# Nanobody recognition of a Campylobacter leucine-rich repeat protein

The target was a BspA family leucine-rich repeat surface protein from Campylobacter, possibly a single domain of it.

Target sequence: MYKVKNKNELMKLVHNERIPLRDIDVSLIEDFSFVFYCSTRKDFLGIERWDVSKAKDMSYMFFNCVKFNHSLLHCKTSNVIRMAHCFENCHAYEHNVASWDVQNVITMAYLFHNCKNFHHELDEWNIQRDCNTDKMFGNRGIDKLYAVKGVELK

Starting nanobody, 119 residues: EVQLLESGGGEVQPGGSLRLSCAASGFTFSLYFSSWYRQAPGKQREWVSVIFSVGLINYAESVKGRFTISRDNAKNTLYLQMSSLRAEDTAVYYCAKIDREEFEERLYWGQGTLVTVKP

The two are predicted to dock like this:
Amino acid sequence: MYKVKNKNELMKLVHNERIPLRDIDVSLIEDFSFVFYCSTRKDFLGIERWDVSKAKDMSYMFFNCVKFNHSLLHCKTSNVIRMAHCFENCHAYEHNVASWDVQNVITMAYLFHNCKNFHHELDEWNIQRDCNTDKMFGNRGIDKLYAVKGVELK
Amino acid sequence: EVQLLESGGGEVQPGGSLRLSCAASGFTFSLYFSSWYRQAPGKQREWVSVIFSVGLINYAESVKGRFTISRDNAKNTLYLQMSSLRAEDTAVYYCAKIDREEFEERLYWGQGTLVTVKP
């Protein structure tokens, strides 16, 4: 079990495909930005066990993870401030995240841009009035519905 | 003044090689990563390769084994050595900088350099 103290240690472990993600204890990490940015991992098995409750920044965390499709429903996101581009180009991602607490998020720009398989309703998300939602759903078909529910289309 | 200047593009036959350079001025590649993107005619811009500040390197599957990314920190220059080029590698190639602000995070590119691989 690898208990990482900072982002640099985490980055080194996650980009070593020989290390199972379930063997990485991330409970101290606040900055998950870019952690899997353009990762070549074939699968992300074990990530569903990660304690991300201290996460403040998830920007670009799974950017371009084309095959990423693991449930993150269990994640405690109440401390997250930034999640811009987090699932951008995650073509296979289809798991629901409607239970996420997003009340402290200030940017969701491009969050689900090109998420071709993501069809879940997020109209219960408490999104701050001034949160940046630019192109949050991009090429997804659900942006028409969310425009009615207060997610601005840009 | 912040600038990214891509160079080294040109026409090449299939199987040929080119070396692209990206010189940065007005800032350092002191960000946590440096990356190359490309945009083929009529296509969306796609990621090609990244080198992180700690030296980790990743490649898009379509270029793995054919392209090599490197960085010279003393010259503040990013390189992409391309070999075994194919017609589908034809694109404008960009190096990228992340521009992080309080409410916005954007990839920022220069004008790019055109690589044409003849059919």

Numbering is sequential along each chain. The site on the target stretched from helical residues, including Met11 and His15, across the aromatic loop residues Phe34, Tyr37, Tyr60 and Phe63, to a polar region around Asp57, Arg82 and His85.

All structures and binding effects here came from computation, not experiment. Each variant was compared with its parent, the best design up to that point.

## 1. F52L

With F52L in CDR2, the nanobody came out behind in the prediction. Phe52 had rested against the target's Met11, His15 and Tyr37. The leucine variant could not be placed reliably, so the value of the ring could only be inferred.

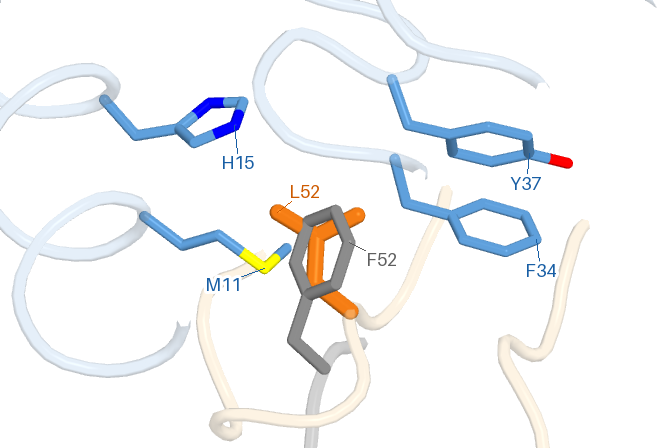
F52L beside target Met11, His15, Phe34 and Tyr37, with the old side chain gray, the new one orange and target residues blue. Throughout, dashed lines are the polar contacts of just the one model drawn; the description keeps to bonds found in a majority of the models.

## 2. Y59F and R106N

Combining Y59F in CDR2 with R106N in CDR3 put the variant far behind in the prediction. Tyr59 had only grazed target Thr40, and Arg106 target Tyr60. No dependable pose emerged, and such marginal contacts did not explain the loss.

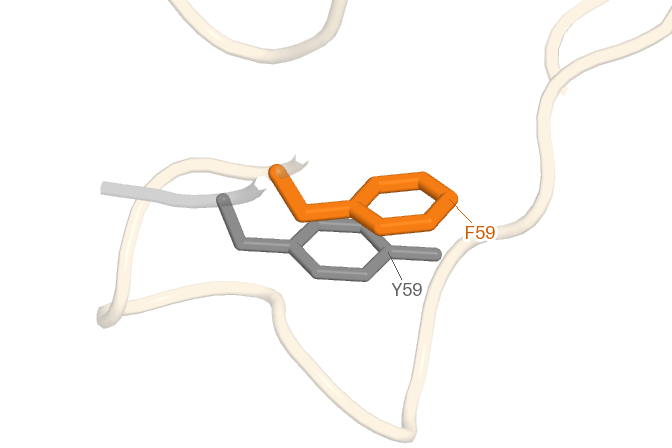
Y59F, with no target residue near enough to be drawn.

## 3. F52L and R100I

F52L together with R100I in CDR3 came out about level in the prediction, leaving the parent in place. The nanobody shifted on the target, and Leu52 touched only target His15. Arg100 had formed a salt bridge with target Asp57 while lying near the like charge of target Arg82. Ile100 instead packed against the target's Lys7, Met11 and Phe34, with a backbone hydrogen bond to that lysine. Since F52L alone had lost ground, R100I apparently compensated, perhaps through this new seating.

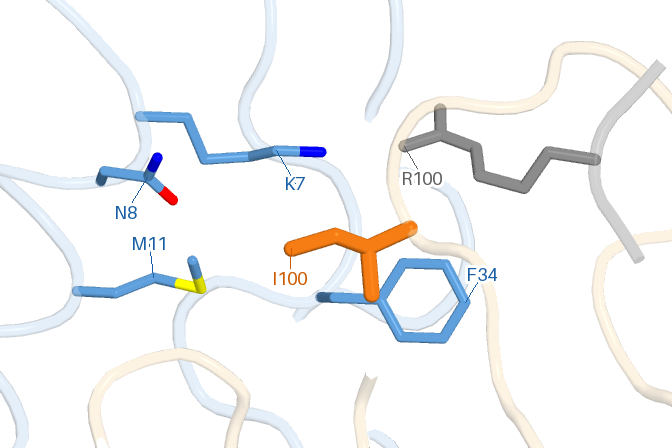
R100I near target Lys7, Asn8, Met11 and Phe34, with the parent laid onto the new pose.

## 4. F33W

The CDR1 replacement F33W fell behind in the prediction. Phe33 had lain against the target's Phe34 and Tyr37. Tryptophan may have been too bulky there, although no trustworthy pose was available to show it.

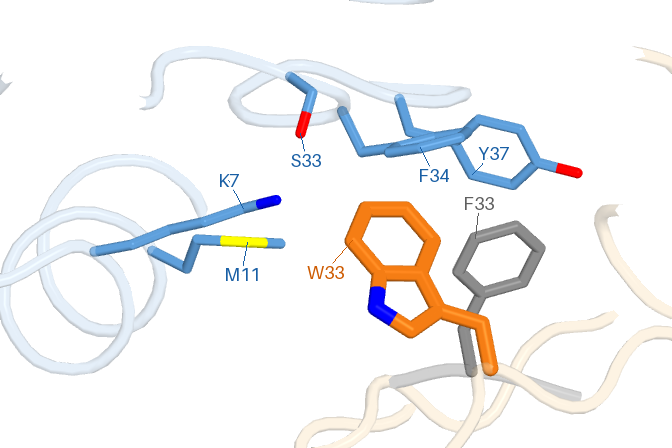
F33W with target Lys7, Met11, Ser33, Phe34 and Tyr37.

## 5. E104D

Shortening a CDR3 side chain through E104D brought the variant out ahead in the prediction, and it became the parent. Glu104 had merely brushed target Asn132, whereas Asp104 made a backbone hydrogen bond to target His85, despite sitting near the like charge of target Asp134.

The binder's Glu105 gained a backbone hydrogen bond to target Tyr60 and escaped the charge of target Asp57, while binder Glu102 lost its backbone bond to target Arg82. The shorter acid probably let the loop settle more favorably.

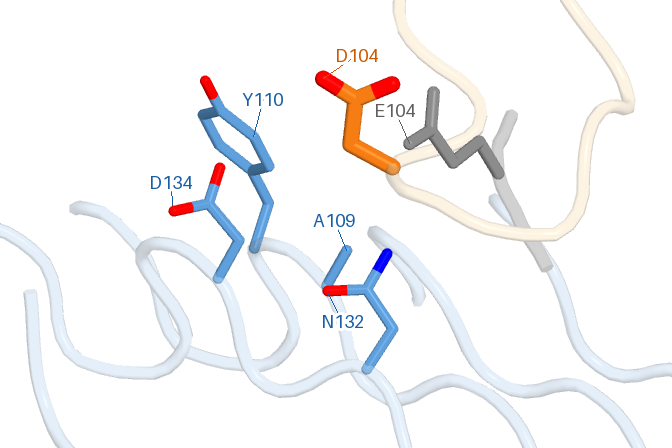
E104D beside target Ala109, Tyr110, Asn132 and Asp134.

## 6. L56N and D104L

The variant carrying L56N in CDR2 and D104L in CDR3 came out far behind in the prediction, with no reliable pose. Leu56 had covered the target's Met11, Lys12 and His15, and Asp104 had bonded to target His85. Lost hydrophobic packing, a disturbed loop or both could have been responsible.

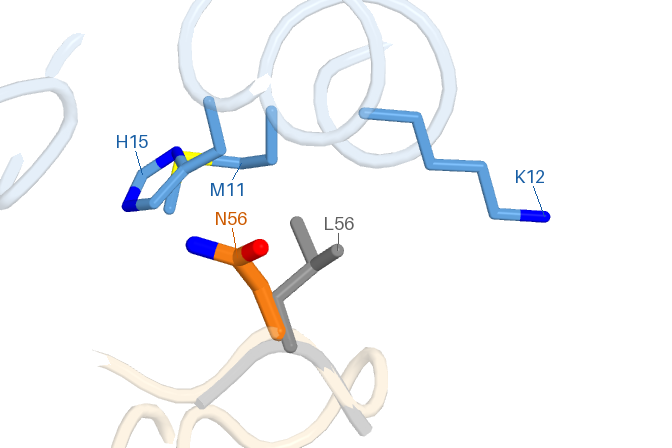
L56N near target Met11, Lys12 and His15, with the variant laid onto the parent's pose.

## 7. L107H

L107H, near the end of CDR3, came out ahead in the prediction and was carried forward. Leu107 had packed against target Phe63 alone. His107 kept that contact, added the target's Tyr37 and Tyr60, and hydrogen-bonded to the former. A flat ring with polar nitrogens seemed well suited to aromatic neighbors bearing hydroxyl groups.

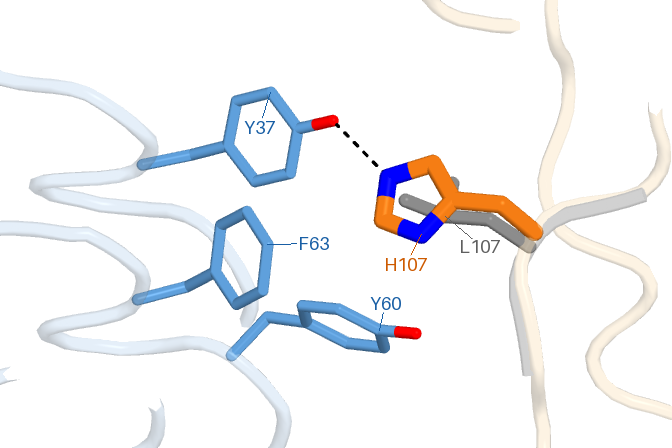
L107H among target Tyr37, Tyr60 and Phe63.

## 8. F33V and S53T

Together, F33V in CDR1 and S53T in CDR2 moved the design ahead in the prediction, and both were kept. Val33 retained the contact with target Phe34 but gave up target Tyr37, while neither Ser53 nor Thr53 touched the target steadily. Binder Phe52 now reached target Phe34, and binder Ile98 target Tyr37, although framework Trp47 left target Thr40. Valine may have made room for its neighbors, or threonine may have steadied CDR2; neither was tested alone.

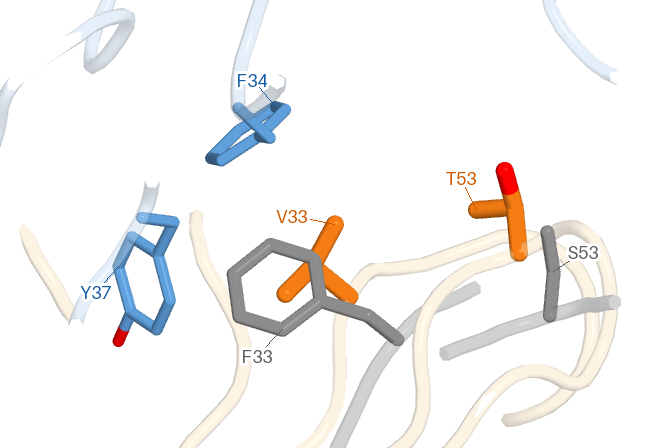
F33V and S53T with target Phe34 and Tyr37.

## 9. V54L

The prediction placed V54L in CDR2 roughly even with the parent, so valine stayed. Val54 had met the target's Asn8 and Met11, and Leu54 met only Asn8. The extra length seemed to offer nothing against this helix.

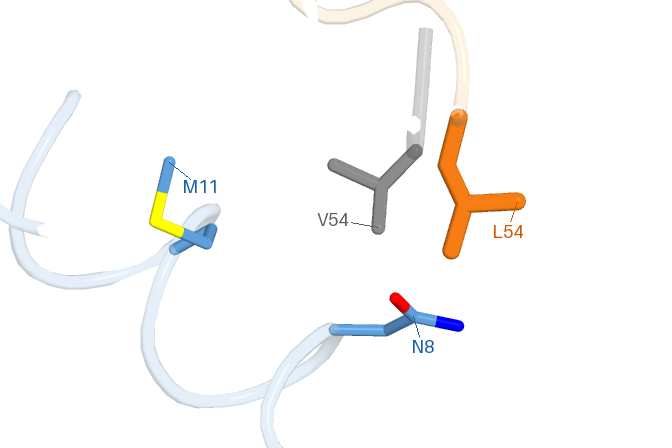
V54L next to target Asn8 and Met11.

## 10. F52I

F52I left the nanobody far behind in the prediction. Phe52 had spanned the target's Met11, His15, Phe34 and Tyr37, of which Ile52 kept only Met11. In CDR3, Phe103 also lost its packing against target Ile106, and His107 against target Tyr37. A compact, branched side chain probably could not bridge helix and loop as the ring had.

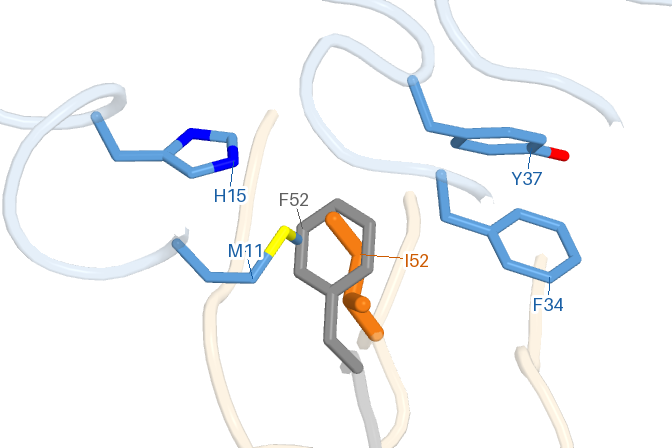
F52I facing target Met11, His15, Phe34 and Tyr37.

## 11. D104A

The D104A variant came out behind in the prediction. Asp104's backbone hydrogen bond to target His85 disappeared, and alanine found no lasting contact. Binder Phe103 lost its hold on the target's Ile106 and Thr107. Binder Arg100 gained bonds to the target's Asp31 and Ser33, trading the nearby charge of target Arg82 for that of Lys7. Since alanine has the same backbone, the aspartate side chain probably acted by shaping the loop.

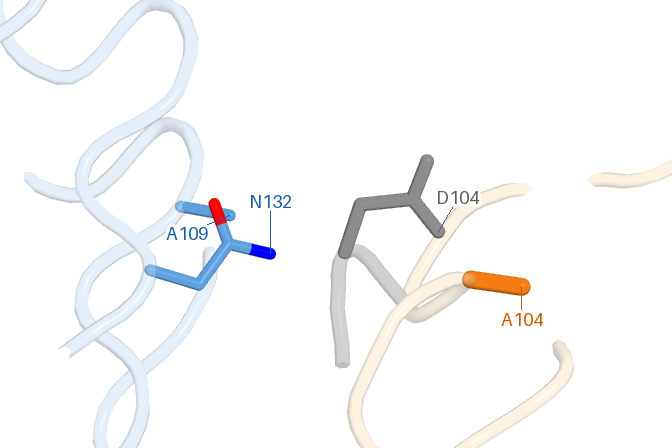
D104A near target Ala109 and Asn132.

## 12. D104F and H107Y

Pairing D104F with H107Y sent the design far behind in the prediction. Phe104 only skimmed target Tyr110, without the bond to target His85, and Tyr107 kept none of histidine's contacts with the target's aromatic residues. Binder Phe103 and Glu105 lost hydrogen bonds too. The larger side chains may have displaced CDR3, though their effects could not be separated.

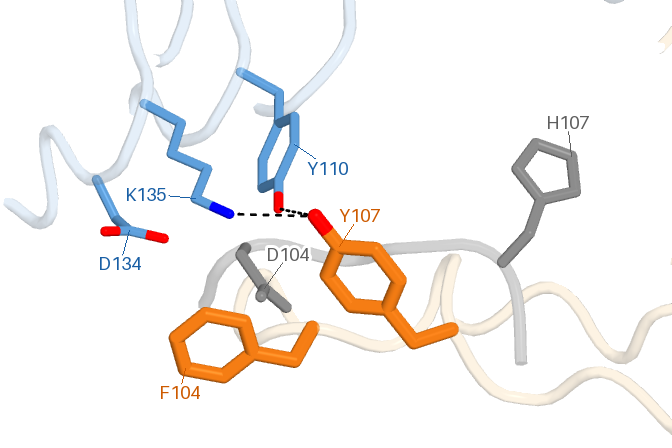
H107Y and D104F with target Tyr110, Asp134 and Lys135, the parent laid onto the new pose.

## 13. F52L

On the current parent, F52L came out far behind in the prediction. Leu52 preserved the contacts with the target's Met11, His15 and Tyr37 but missed Phe34, and binder His107 stopped packing against target Tyr37. Binder Val33 picked up that tyrosine, and binder Asn58 hydrogen-bonded to the backbone of target Cys38. These gains apparently could not replace the ring's broad face.

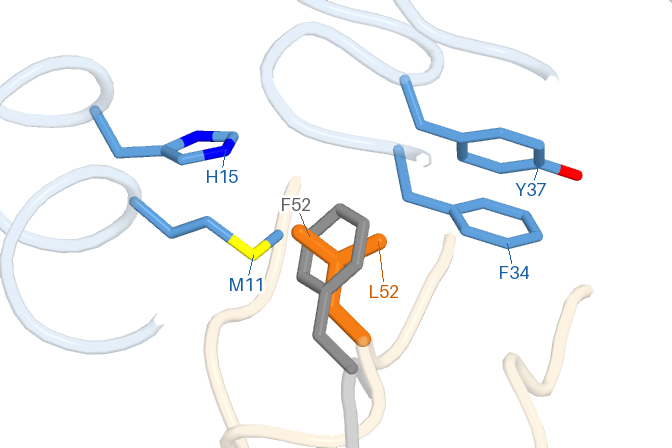
F52L amid target Met11, His15, Phe34 and Tyr37.

## 14. R106Y

With R106Y, the variant finished far behind in the prediction. Arg106 had by now settled against target Tyr110, whereas Tyr106 made only glancing contact with the target's Tyr60, His85, Tyr110 and Asp134. Binder His107 again lost its packing against target Tyr37, and binder Arg100 changed neighbors. A long, flexible cation may have fitted beside the target's aromatic ring better than a rigid tyrosine.

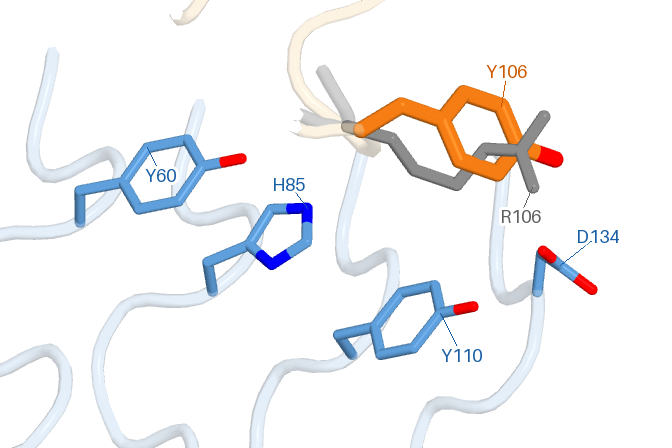
R106Y with target Tyr60, His85, Tyr110 and Asp134.

## 15. E105Q

E105Q in CDR3 came out behind in the prediction. Gln105 kept glutamate's hydrogen bonds to the target's Ser59, Tyr60 and His85 and its packing against target Ala84, but could not form the salt bridge with target Arg82. The missing charge was the likeliest cause, although binder Phe103 also lost its backbone bond to target Thr107, and binder Arg100 approached the target's Lys7 and Asp31.

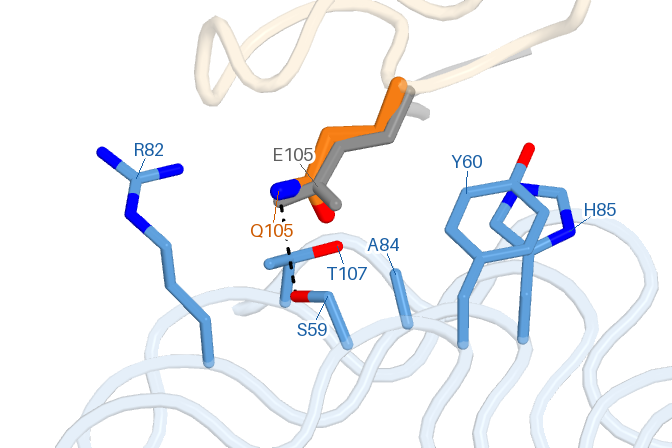
E105Q among target Ser59, Tyr60, Arg82, Ala84, His85 and Thr107.

## The resulting design and the target's preferences

The best design was variant 8, carrying F33V, S53T, E104D and L107H. It came out far ahead of the starting nanobody in the prediction, with a confidently modelled interface.

Final sequence: EVQLLESGGGEVQPGGSLRLSCAASGFTFSLYVSSWYRQAPGKQREWVSVIFTVGLINYAESVKGRFTISRDNAKNTLYLQMSSLRAEDTAVYYCAKIDREEFDERHYWGQGTLVTVKP

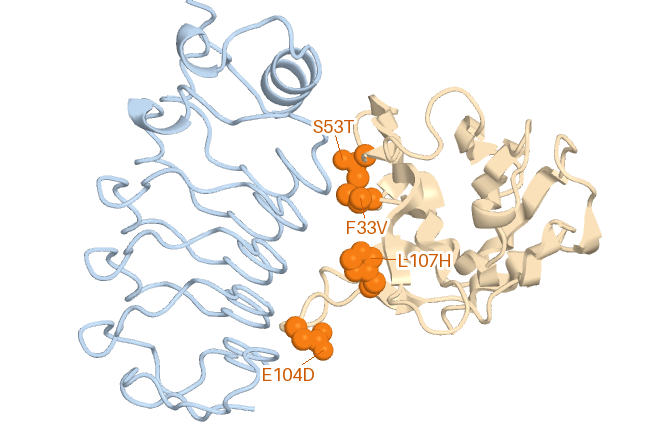
The final complex, with the target pale blue, the binder pale orange and side chains that differ from the start as orange spheres.

The predictions favored phenylalanine at binder position 52, bridging the target's Met11 and His15 to its Phe34 and Tyr37, with hydrophobic Val54, Leu56 and Ile98 alongside. Valine at 33 and threonine at 53 were favored as a pair. In CDR3, they preferred a short acid at 104, a negative charge at 105 facing target Arg82, arginine at 106 against target Tyr110, and histidine at 107 among the target's aromatic rings.

They disfavored an aliphatic replacement at 52 on its own, tryptophan at 33, alanine at 104, a neutral amide at 105 and tyrosine at 106. Asparagine at 56, large hydrophobic residues at 104 and tyrosine at 107 fell behind only in pairs, so the case against each was less certain.